Side-chain replacements in a minibinder against a DUF982 protein

The target is a DUF982 domain-containing protein from Mesorhizobium. Its site is mostly helical, with a middle of small and hydrophobic side chains and several charged residues around it.

Target sequence: MDQLHFFSPVRISRGQGHPAEEIDSVAEAMMFLRKWPTGRRGPVYQCALNCCSAALSGQMSAEEARKAFTGFARITRLLDDDMALPVGGEGKASVHALRR

Starting binder, 79 residues: SEEEAEEALEKIEVEEVREMLRERGHEELVKKYPRSKLRKLVRAMLRKEEERVEELLEEFGISMKEFQHLLTAMSLVLN

Structure prediction before any mutation:
Amino acid sequence: MDQLHFFSPVRISRGQGHPAEEIDSVAEAMMFLRKWPTGRRGPVYQCALNCCSAALSGQMSAEEARKAFTGFARITRLLDDDMALPVGGEGKASVHALRR
Amino acid sequence: SEEEAEEALEKIEVEEVREMLRERGHEELVKKYPRSKLRKLVRAMLRKEEERVEELLEEFGISMKEFQHLLTAMSLVLN
């Protein structure tokens, strides 16, 4: 069970109000995914779900699941915006969007 | 320009993704998917274009198992 904790949390921002969430275990990632909108459960979502499920069953390490969940969060624009802004525009935000 | 900077990052990250796949035992994916296809996927991920990623998976015939390995390698490189 200790191997289900992430080495470092995945910081999630949904935008709207500000509060960042920290997902630091496979169980928390699964709870997040179970609440994900049904209409947005394409291949990117399914990959993260499959990896987290595999980790829960002992077929994959928690770190492998974290990597997949992070990729899902990046593609769906959930990562904390301190280093990754989705909108190109003025100033330094555009450069960060190019990197993340 | 921003476009030139983005292209340069894509090329660097594609080489890093290819090396990450080899290190993780997925050299078959490096051989199967050429740099040009990987670059398009990396670009879509960097731009956070979810629908574009999904289009590319379908266009390239990338299976869910293959995408799992690609996504985790890219997450390591891009993080």
């Amino acid at each position: 069970m200790d191997q289900l904790h992430f080495f470092s949390p995945v910081r999630i921002s949904r935008g709207q109000g500000h509060p960042a969430e920290e997902i630091d275990s496979v169980a928390e990632a699964m709870m997040f995914l179970r609440k994900w909108p049904t209409g947005r459960r394409g291949p990117v979502y399914q990959c993260a779900l499959n990896c987290c499920s595999a980790a829960l069953s002992g077929q994959m390490s928690a770190e492998e699941a974290r990597k997949a969940f992070t990729g899902f969060a990046r593609i769906t624009r959930l990562l904390d915006d301190d280093m990754a802004l989705p909108v190109g525009g003025e100033g330094k935000a555009s450069v960060h969007a190019l990197r993340r | 320009s921003e476009e030139e900077a983005e292209e340069a990052l894509e090329k660097i990250e594609v080489e890093e993704v290819r090396e990450m796949l080899r290190e993780r035992g997925h050299e078959e994916l490096v051989k199967k998917y050429p740099r040009s296809k990987l670059r398009k996927l990396v670009r879509a991920m960097l731009r956070k274009e979810e629908e574009r990623v999904e289009e590319l998976l379908e266009e390239f015939g990338i299976s869910m198992k293959e995408f799992q390995h690609l996504l985790t390698a890219m997450s390591l490189v891009l993080n």

All structures and effects described here come from computation, not from experiment. Each mutant is made from, and compared with, the parent, meaning the best design so far. Replacements are always in the binder.

Is the mutant with glycine in place of Lys48 predicted to be the better binder?

Result: No, it is predicted to be comparable. In the parent, this loop lysine lies against target Arg77 and makes a backbone hydrogen bond to it. Glycine only grazes target Arg74, Ile75 and Arg77, so the lysine's contacts appear dispensable in this setting. The parent is kept.

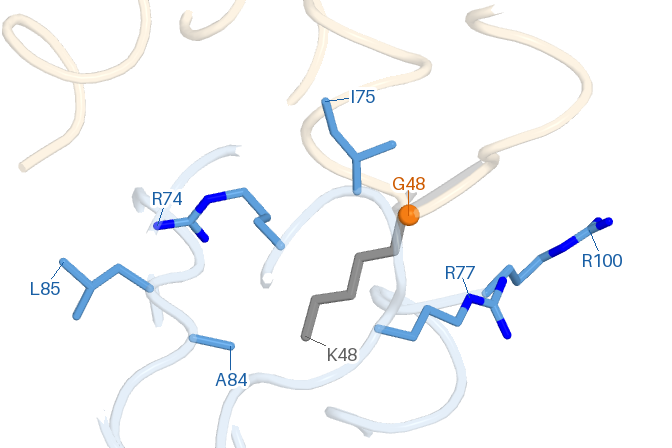
Glycine (orange) in place of Lys48 (gray), with target residues including Arg74, Ile75 and Arg77 in blue. Only one of the repeated predictions is pictured each time, with dashes for its possible hydrogen bonds; only those that persist from model to model count as bonds in the text.

Does tryptophan in place of Phe67 help or harm predicted binding?

Result: It harms it greatly. Phe67, on helix 5, rests against target Val44 and Cys47, a nonpolar surface that suits a phenyl ring. The mutant cannot be placed reliably on the target. The larger double ring may not fit, though there are no dependable contacts to confirm this.

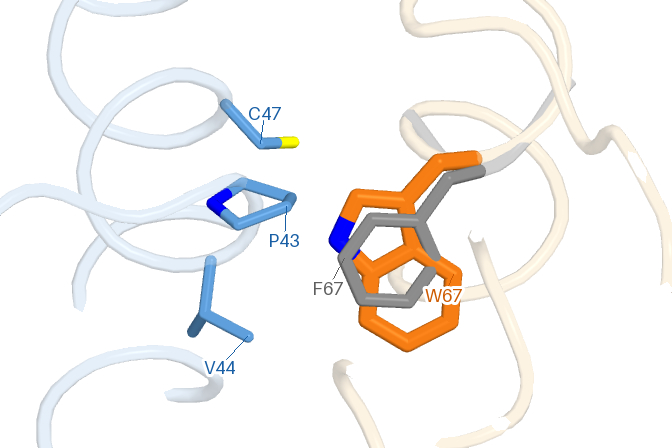
Tryptophan in place of Phe67, beside target Pro43, Val44 and Cys47.

Does aspartate in place of Glu54 leave predicted binding intact?

Result: Yes, essentially untouched. Glu54, on helix 4, leans on target Pro43. The shorter aspartate keeps the charge and that contact, touches target Gly42 and hydrogen-bonds to the backbone of target Val44. Losses elsewhere, including binder Glu50's contact with target Ile75, may offset these gains. The parent keeps glutamate.

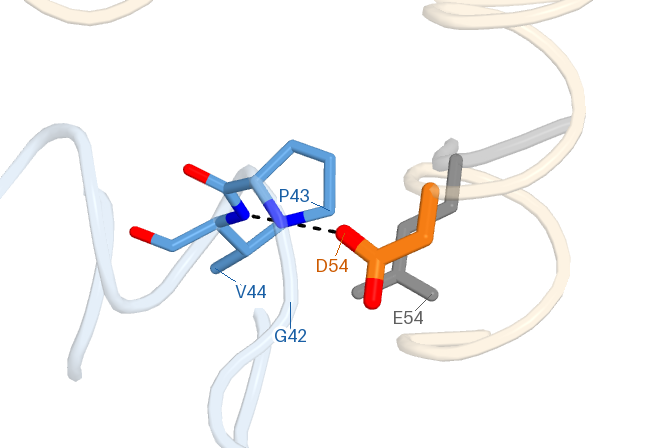
Aspartate in place of Glu54, beside target Gly42, Pro43 and Val44.

How would you characterise the effect of asparagine in place of Arg24?

Result: Unfavourable, as binding is predicted to suffer. Arg24 reaches from helix 1 to form a salt bridge with target Glu64, despite the like charge of target Lys67 nearby. The short, neutral asparagine holds no lasting contact. The binder shifts, losing its hydrogen bonds to target Arg77 and its salt bridge to target Arg40, which suggests that Arg24 helps set its orientation.

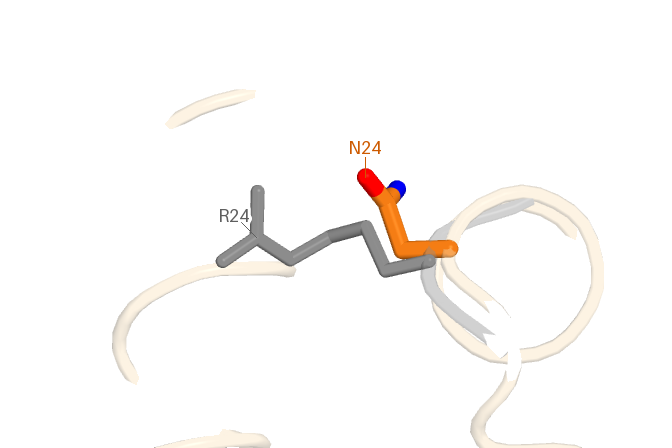
Asparagine in place of Arg24, with the parent laid onto the new pose and no target residue close enough to draw.

What is the verdict on phenylalanine in place of Glu50: tighter, looser or the same predicted binding?

Result: Much looser. Glu50, on helix 4, pairs its charge with target Arg40 and lies against target Ile75 and Thr76. With phenylalanine, no trustworthy arrangement of the complex emerges. The ring cannot form the salt bridge, and its bulk may be a further burden.

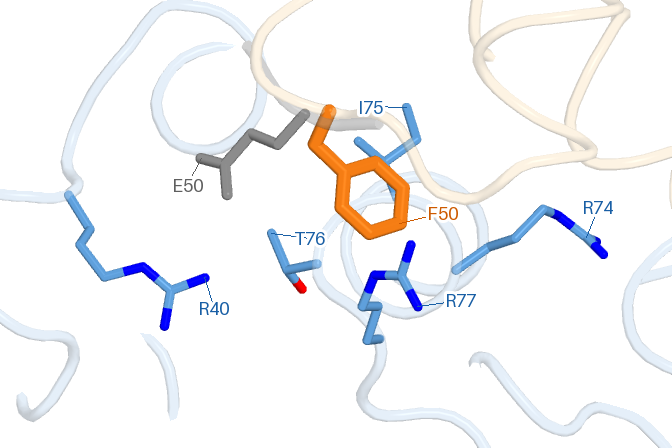
Phenylalanine in place of Glu50, laid onto the parent's pose near target Arg40, Ile75 and Thr76.

Is the mutant with alanine in place of Glu50 predicted to be the better binder?

Result: No, it is predicted to be far worse. Again the binder's position becomes uncertain. Alanine is small, so excess bulk cannot account for both Glu50 mutants. The likelier common cause is the loss of what glutamate supplies in this parent, including the charge that meets target Arg40.

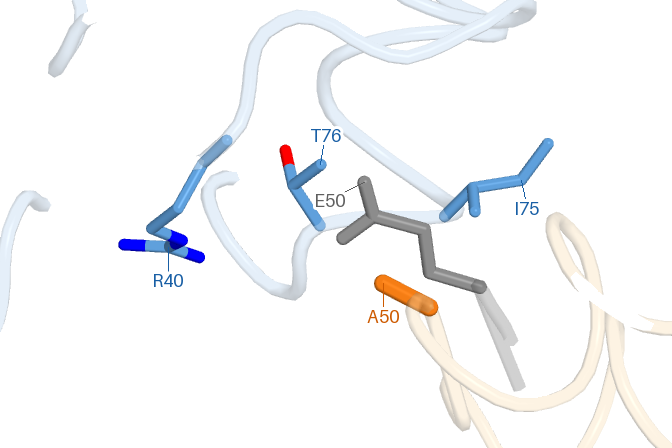
Alanine in place of Glu50, with target Arg40, Ile75 and Thr76.

Put plainly, does tryptophan in place of Glu54 help or harm?

Result: It harms predicted binding severely. Glutamate sits against target Pro43, whereas the tryptophan mutant finds no convincing way to dock. Since aspartate is tolerated, this position seems to suit a modest, acidic side chain, although size and charge cannot be separated here.

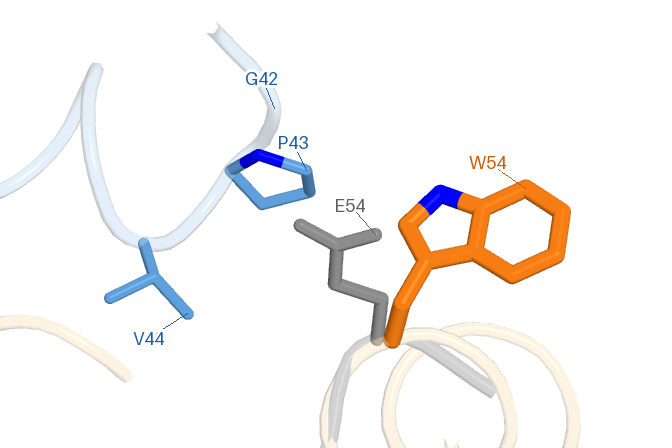
Tryptophan in place of Glu54, laid onto the parent's pose beside target Gly42, Pro43 and Val44.

Does tryptophan in place of Leu78 leave predicted binding intact?

Result: Yes, and it improves it. Both side chains, at the end of helix 5, lie against target Arg74. A broad aromatic ring is a good partner for arginine's flat, positive group, which may explain the gain. Elsewhere, binder Glu54 adds contacts with target Gly42 and Val44, while binder Val53 leaves target Ile75. This mutant becomes the parent.

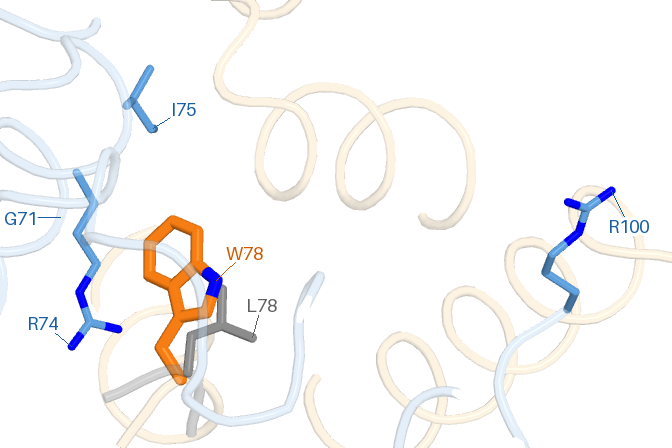
Tryptophan in place of Leu78, with target Gly71, Arg74 and Ile75.

With Trp78 present, what is the effect of glycine in place of Lys48?

Result: Strongly unfavourable, with a large loss in predicted binding. In this parent, Lys48 keeps its backbone hydrogen bond to target Arg77, also touches target Arg74 and Ile75, and forms a salt bridge with target Asp81. Glycine again makes only glancing contact. A replacement that was neutral earlier is probably costly now because the lysine is doing more.

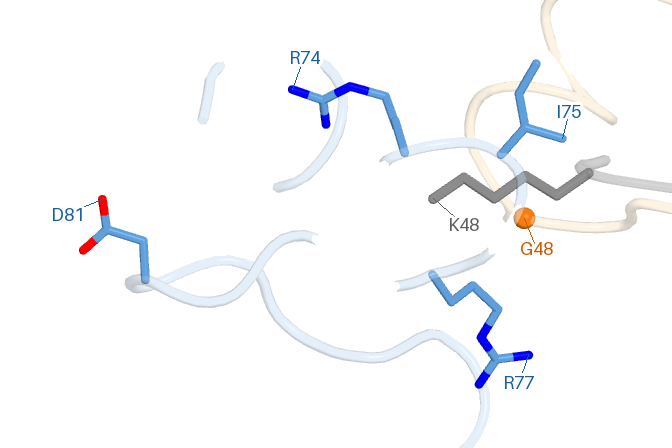
Glycine in place of Lys48, with target Arg74, Ile75, Arg77 and Asp81.

Is binding expected to be tighter, looser or the same with tryptophan in place of Leu57?

Result: Looser. On helix 4, either residue touches target Pro43, so the larger ring finds no new partner. Meanwhile binder Glu50 loses target Ile75 and Thr76, and binder Glu54 loses target Gly42. The added bulk may disturb the seating of this helix.

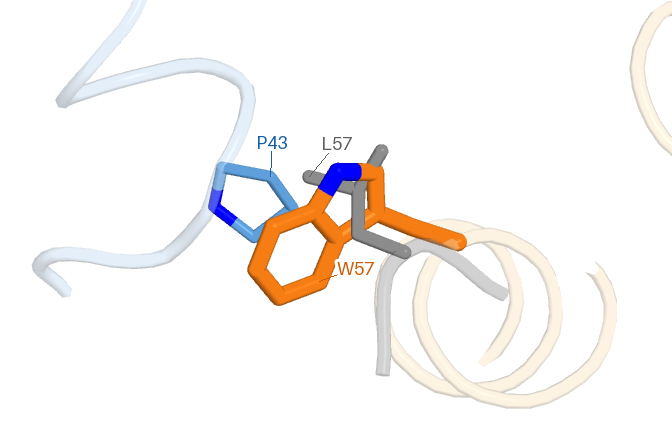
Tryptophan in place of Leu57, beside target Pro43.

Is the mutant with glycine in place of Leu71 predicted to bind better than its parent?

Result: No, it is predicted to be worse. Leu71, on helix 5, covers target Cys47 and Gly71. Glycine scarcely reaches that cysteine, and the binder moves, breaking the hydrogen bond from its Lys48 to target Arg77. Removing the side chain probably leaves a hollow in the interface, and glycine may also loosen the helix.

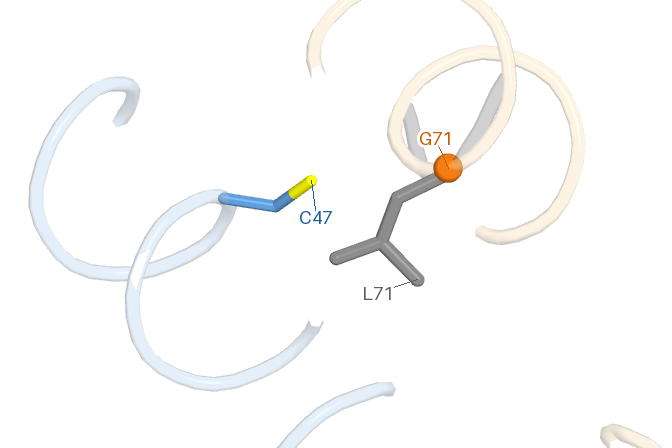
Glycine in place of Leu71 near target Cys47, with the parent laid onto the new pose.

Does valine in place of Gln68 help or harm predicted binding?

Result: It harms it greatly. Gln68 extends from helix 5 across target Cys47 and Cys51, while the valine mutant has no dependable placement. Valine is shorter, branches close to the backbone and is less suited to helices, so lost reach or a disturbed helix could be responsible.

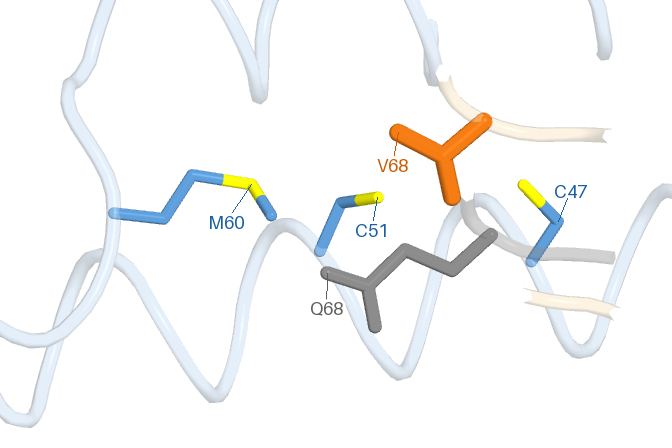
Valine in place of Gln68, with target Cys47, Cys51 and Met60.

Does lysine in place of Glu13 leave predicted binding intact?

Result: Yes, and it improves it. Neither residue at this helix 1 position stays in contact with the target, so direct contacts do not explain the outcome. Elsewhere, binder Lys48 gains a salt bridge with target Asp82, and binder Trp78 reaches target Ile75. The charge reversal may act indirectly. Lys13 joins Trp78 in the parent.

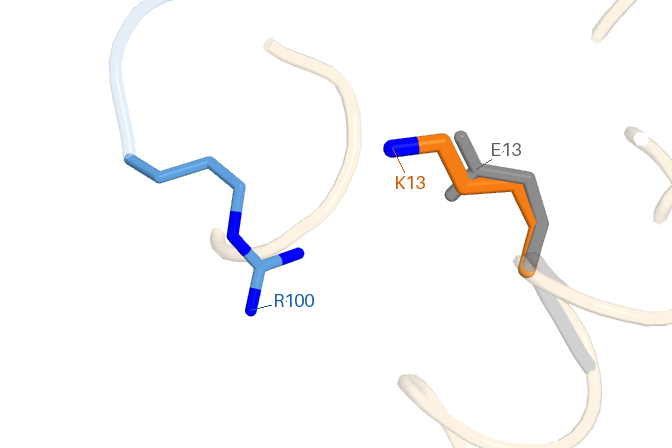
Lysine in place of Glu13, with target Arg100 and the parent laid onto the new pose.

How would you characterise the effect of phenylalanine in place of Leu76?

Result: Neutral, with predicted binding about the same. Either side chain on helix 5 rests against target Lys67. Binder Ser75 gains a hydrogen bond to the backbone of target Gly71, while binder Glu54 loses one to the backbone of target Val44, so the changes may roughly cancel. Leucine stays.

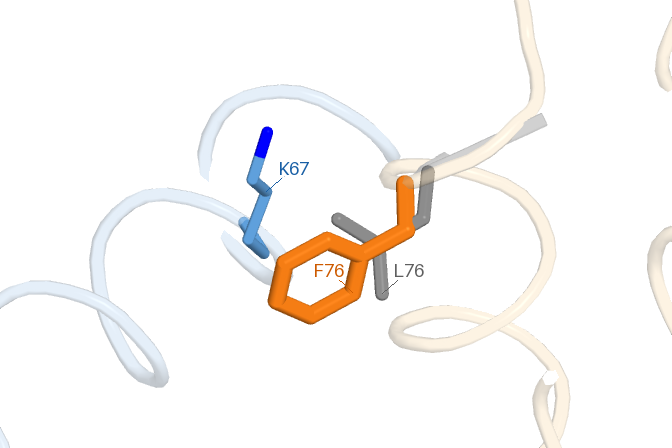
Phenylalanine in place of Leu76, beside target Lys67.

What is the verdict on phenylalanine in place of Leu71: tighter, looser or the same predicted binding?

Result: Tighter. Leucine touches target Cys47 and Gly71, and phenylalanine keeps both while reaching target Ala68, Phe72 and Ile75. The binder shifts, and its Gln68 now hydrogen-bonds to target Asn50 and the backbone of target Cys47, although the salt bridge to target Asp82 is lost. Together with the glycine mutant, this suggests a hydrophobic recess that rewards fuller filling. Phe71 is carried forward.

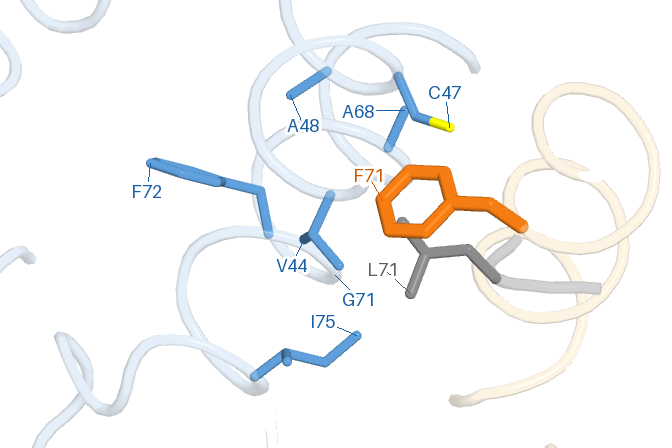
Phenylalanine in place of Leu71, among target residues including Cys47, Ala68, Gly71, Phe72 and Ile75.

Is the mutant with histidine in place of Lys48 predicted to be the better binder?

Result: No, it is predicted to be worse. Histidine still touches target Arg77 and hydrogen-bonds to the backbone of target Arg74. However, the salt bridge to target Asp81 disappears, as do the backbone hydrogen bonds from binder positions 47 and 48 to target Arg77. Shorter and mostly uncharged, histidine seems a poor substitute for a lysine engaged in a salt bridge.

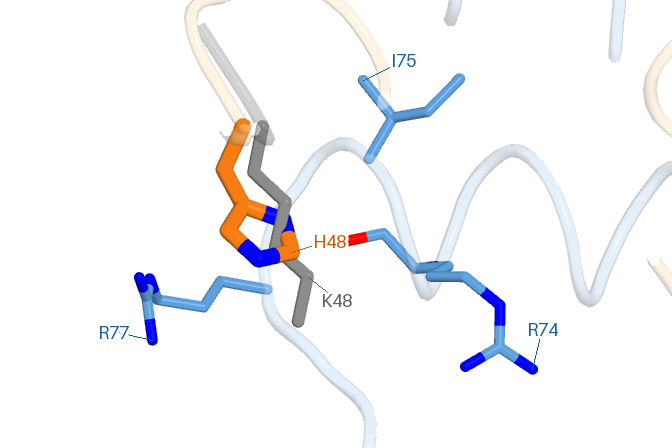
Histidine in place of Lys48 near target Arg74, Ile75 and Arg77, with the parent laid onto the new pose.

Put plainly, does tyrosine in place of Glu50 help or harm?

Result: It harms predicted binding. In this parent, Glu50 touches target Ile75 without its earlier salt bridge. Tyrosine makes more contacts, hydrogen-bonding to the backbones of target Arg40 and Gly42 and lying against target Val44, Ile75 and Thr76. Yet binder Phe71 loses target Ile75, and binder Trp78 loses target Gly71 and Arg74. The local gains appear to come at the expense of more valuable packing.

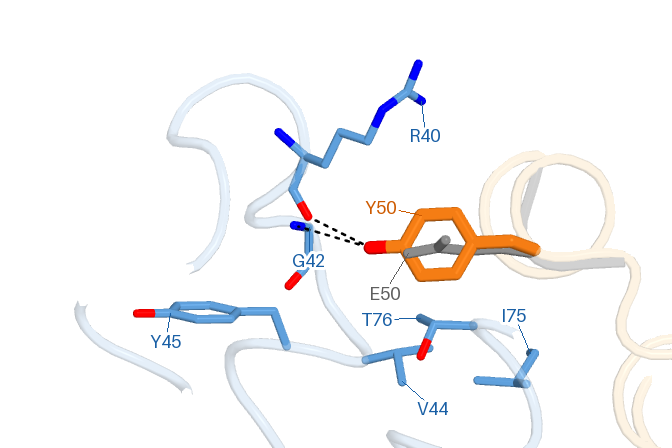
Tyrosine in place of Glu50 near target Arg40, Gly42, Val44, Ile75 and Thr76, with the parent laid onto the new pose.

The best design overall has lysine in place of Glu13, phenylalanine in place of Leu71 and tryptophan in place of Leu78. It is predicted to bind far better than the starting binder, and its interface is modelled with confidence.

Its sequence: SEEEAEEALEKIKVEEVREMLRERGHEELVKKYPRSKLRKLVRAMLRKEEERVEELLEEFGISMKEFQHLFTAMSLVWN

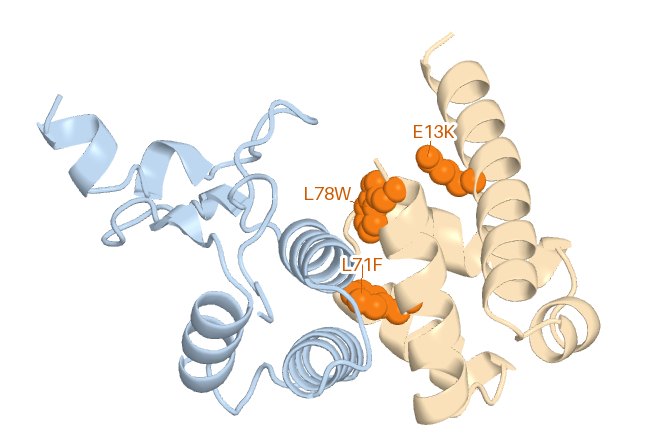
The whole final complex, with the target pale blue, the binder pale orange and the side chains that differ from the start as orange spheres.

Against this target, the predictions favor a binder whose helix 5 covers the nonpolar surface around target Cys47, Gly71 and Ile75. On the binder, that means phenylalanine at 71 to fill the recess, tryptophan at 78 against target Arg74, phenylalanine at 67, and a long, polar glutamine at 68. Leucine and phenylalanine serve about equally at 76.

Around this core, they favor binder Arg24 facing target Glu64, binder Lys48 facing target Asp81, and glutamate at binder position 50, which outranks every replacement tried whether or not it forms a salt bridge. Beside target Pro43, the binder does best with either acidic residue at 54 and leucine at 57. Lysine at 13 is also favored, without a direct contact to explain it.

The replacements to avoid in the binder, according to the predictions, are tryptophan at 54, 57 or 67, valine at 68, glycine at 71, and those that remove the charge at 24 or 50, or at 48 once that lysine has an acidic partner.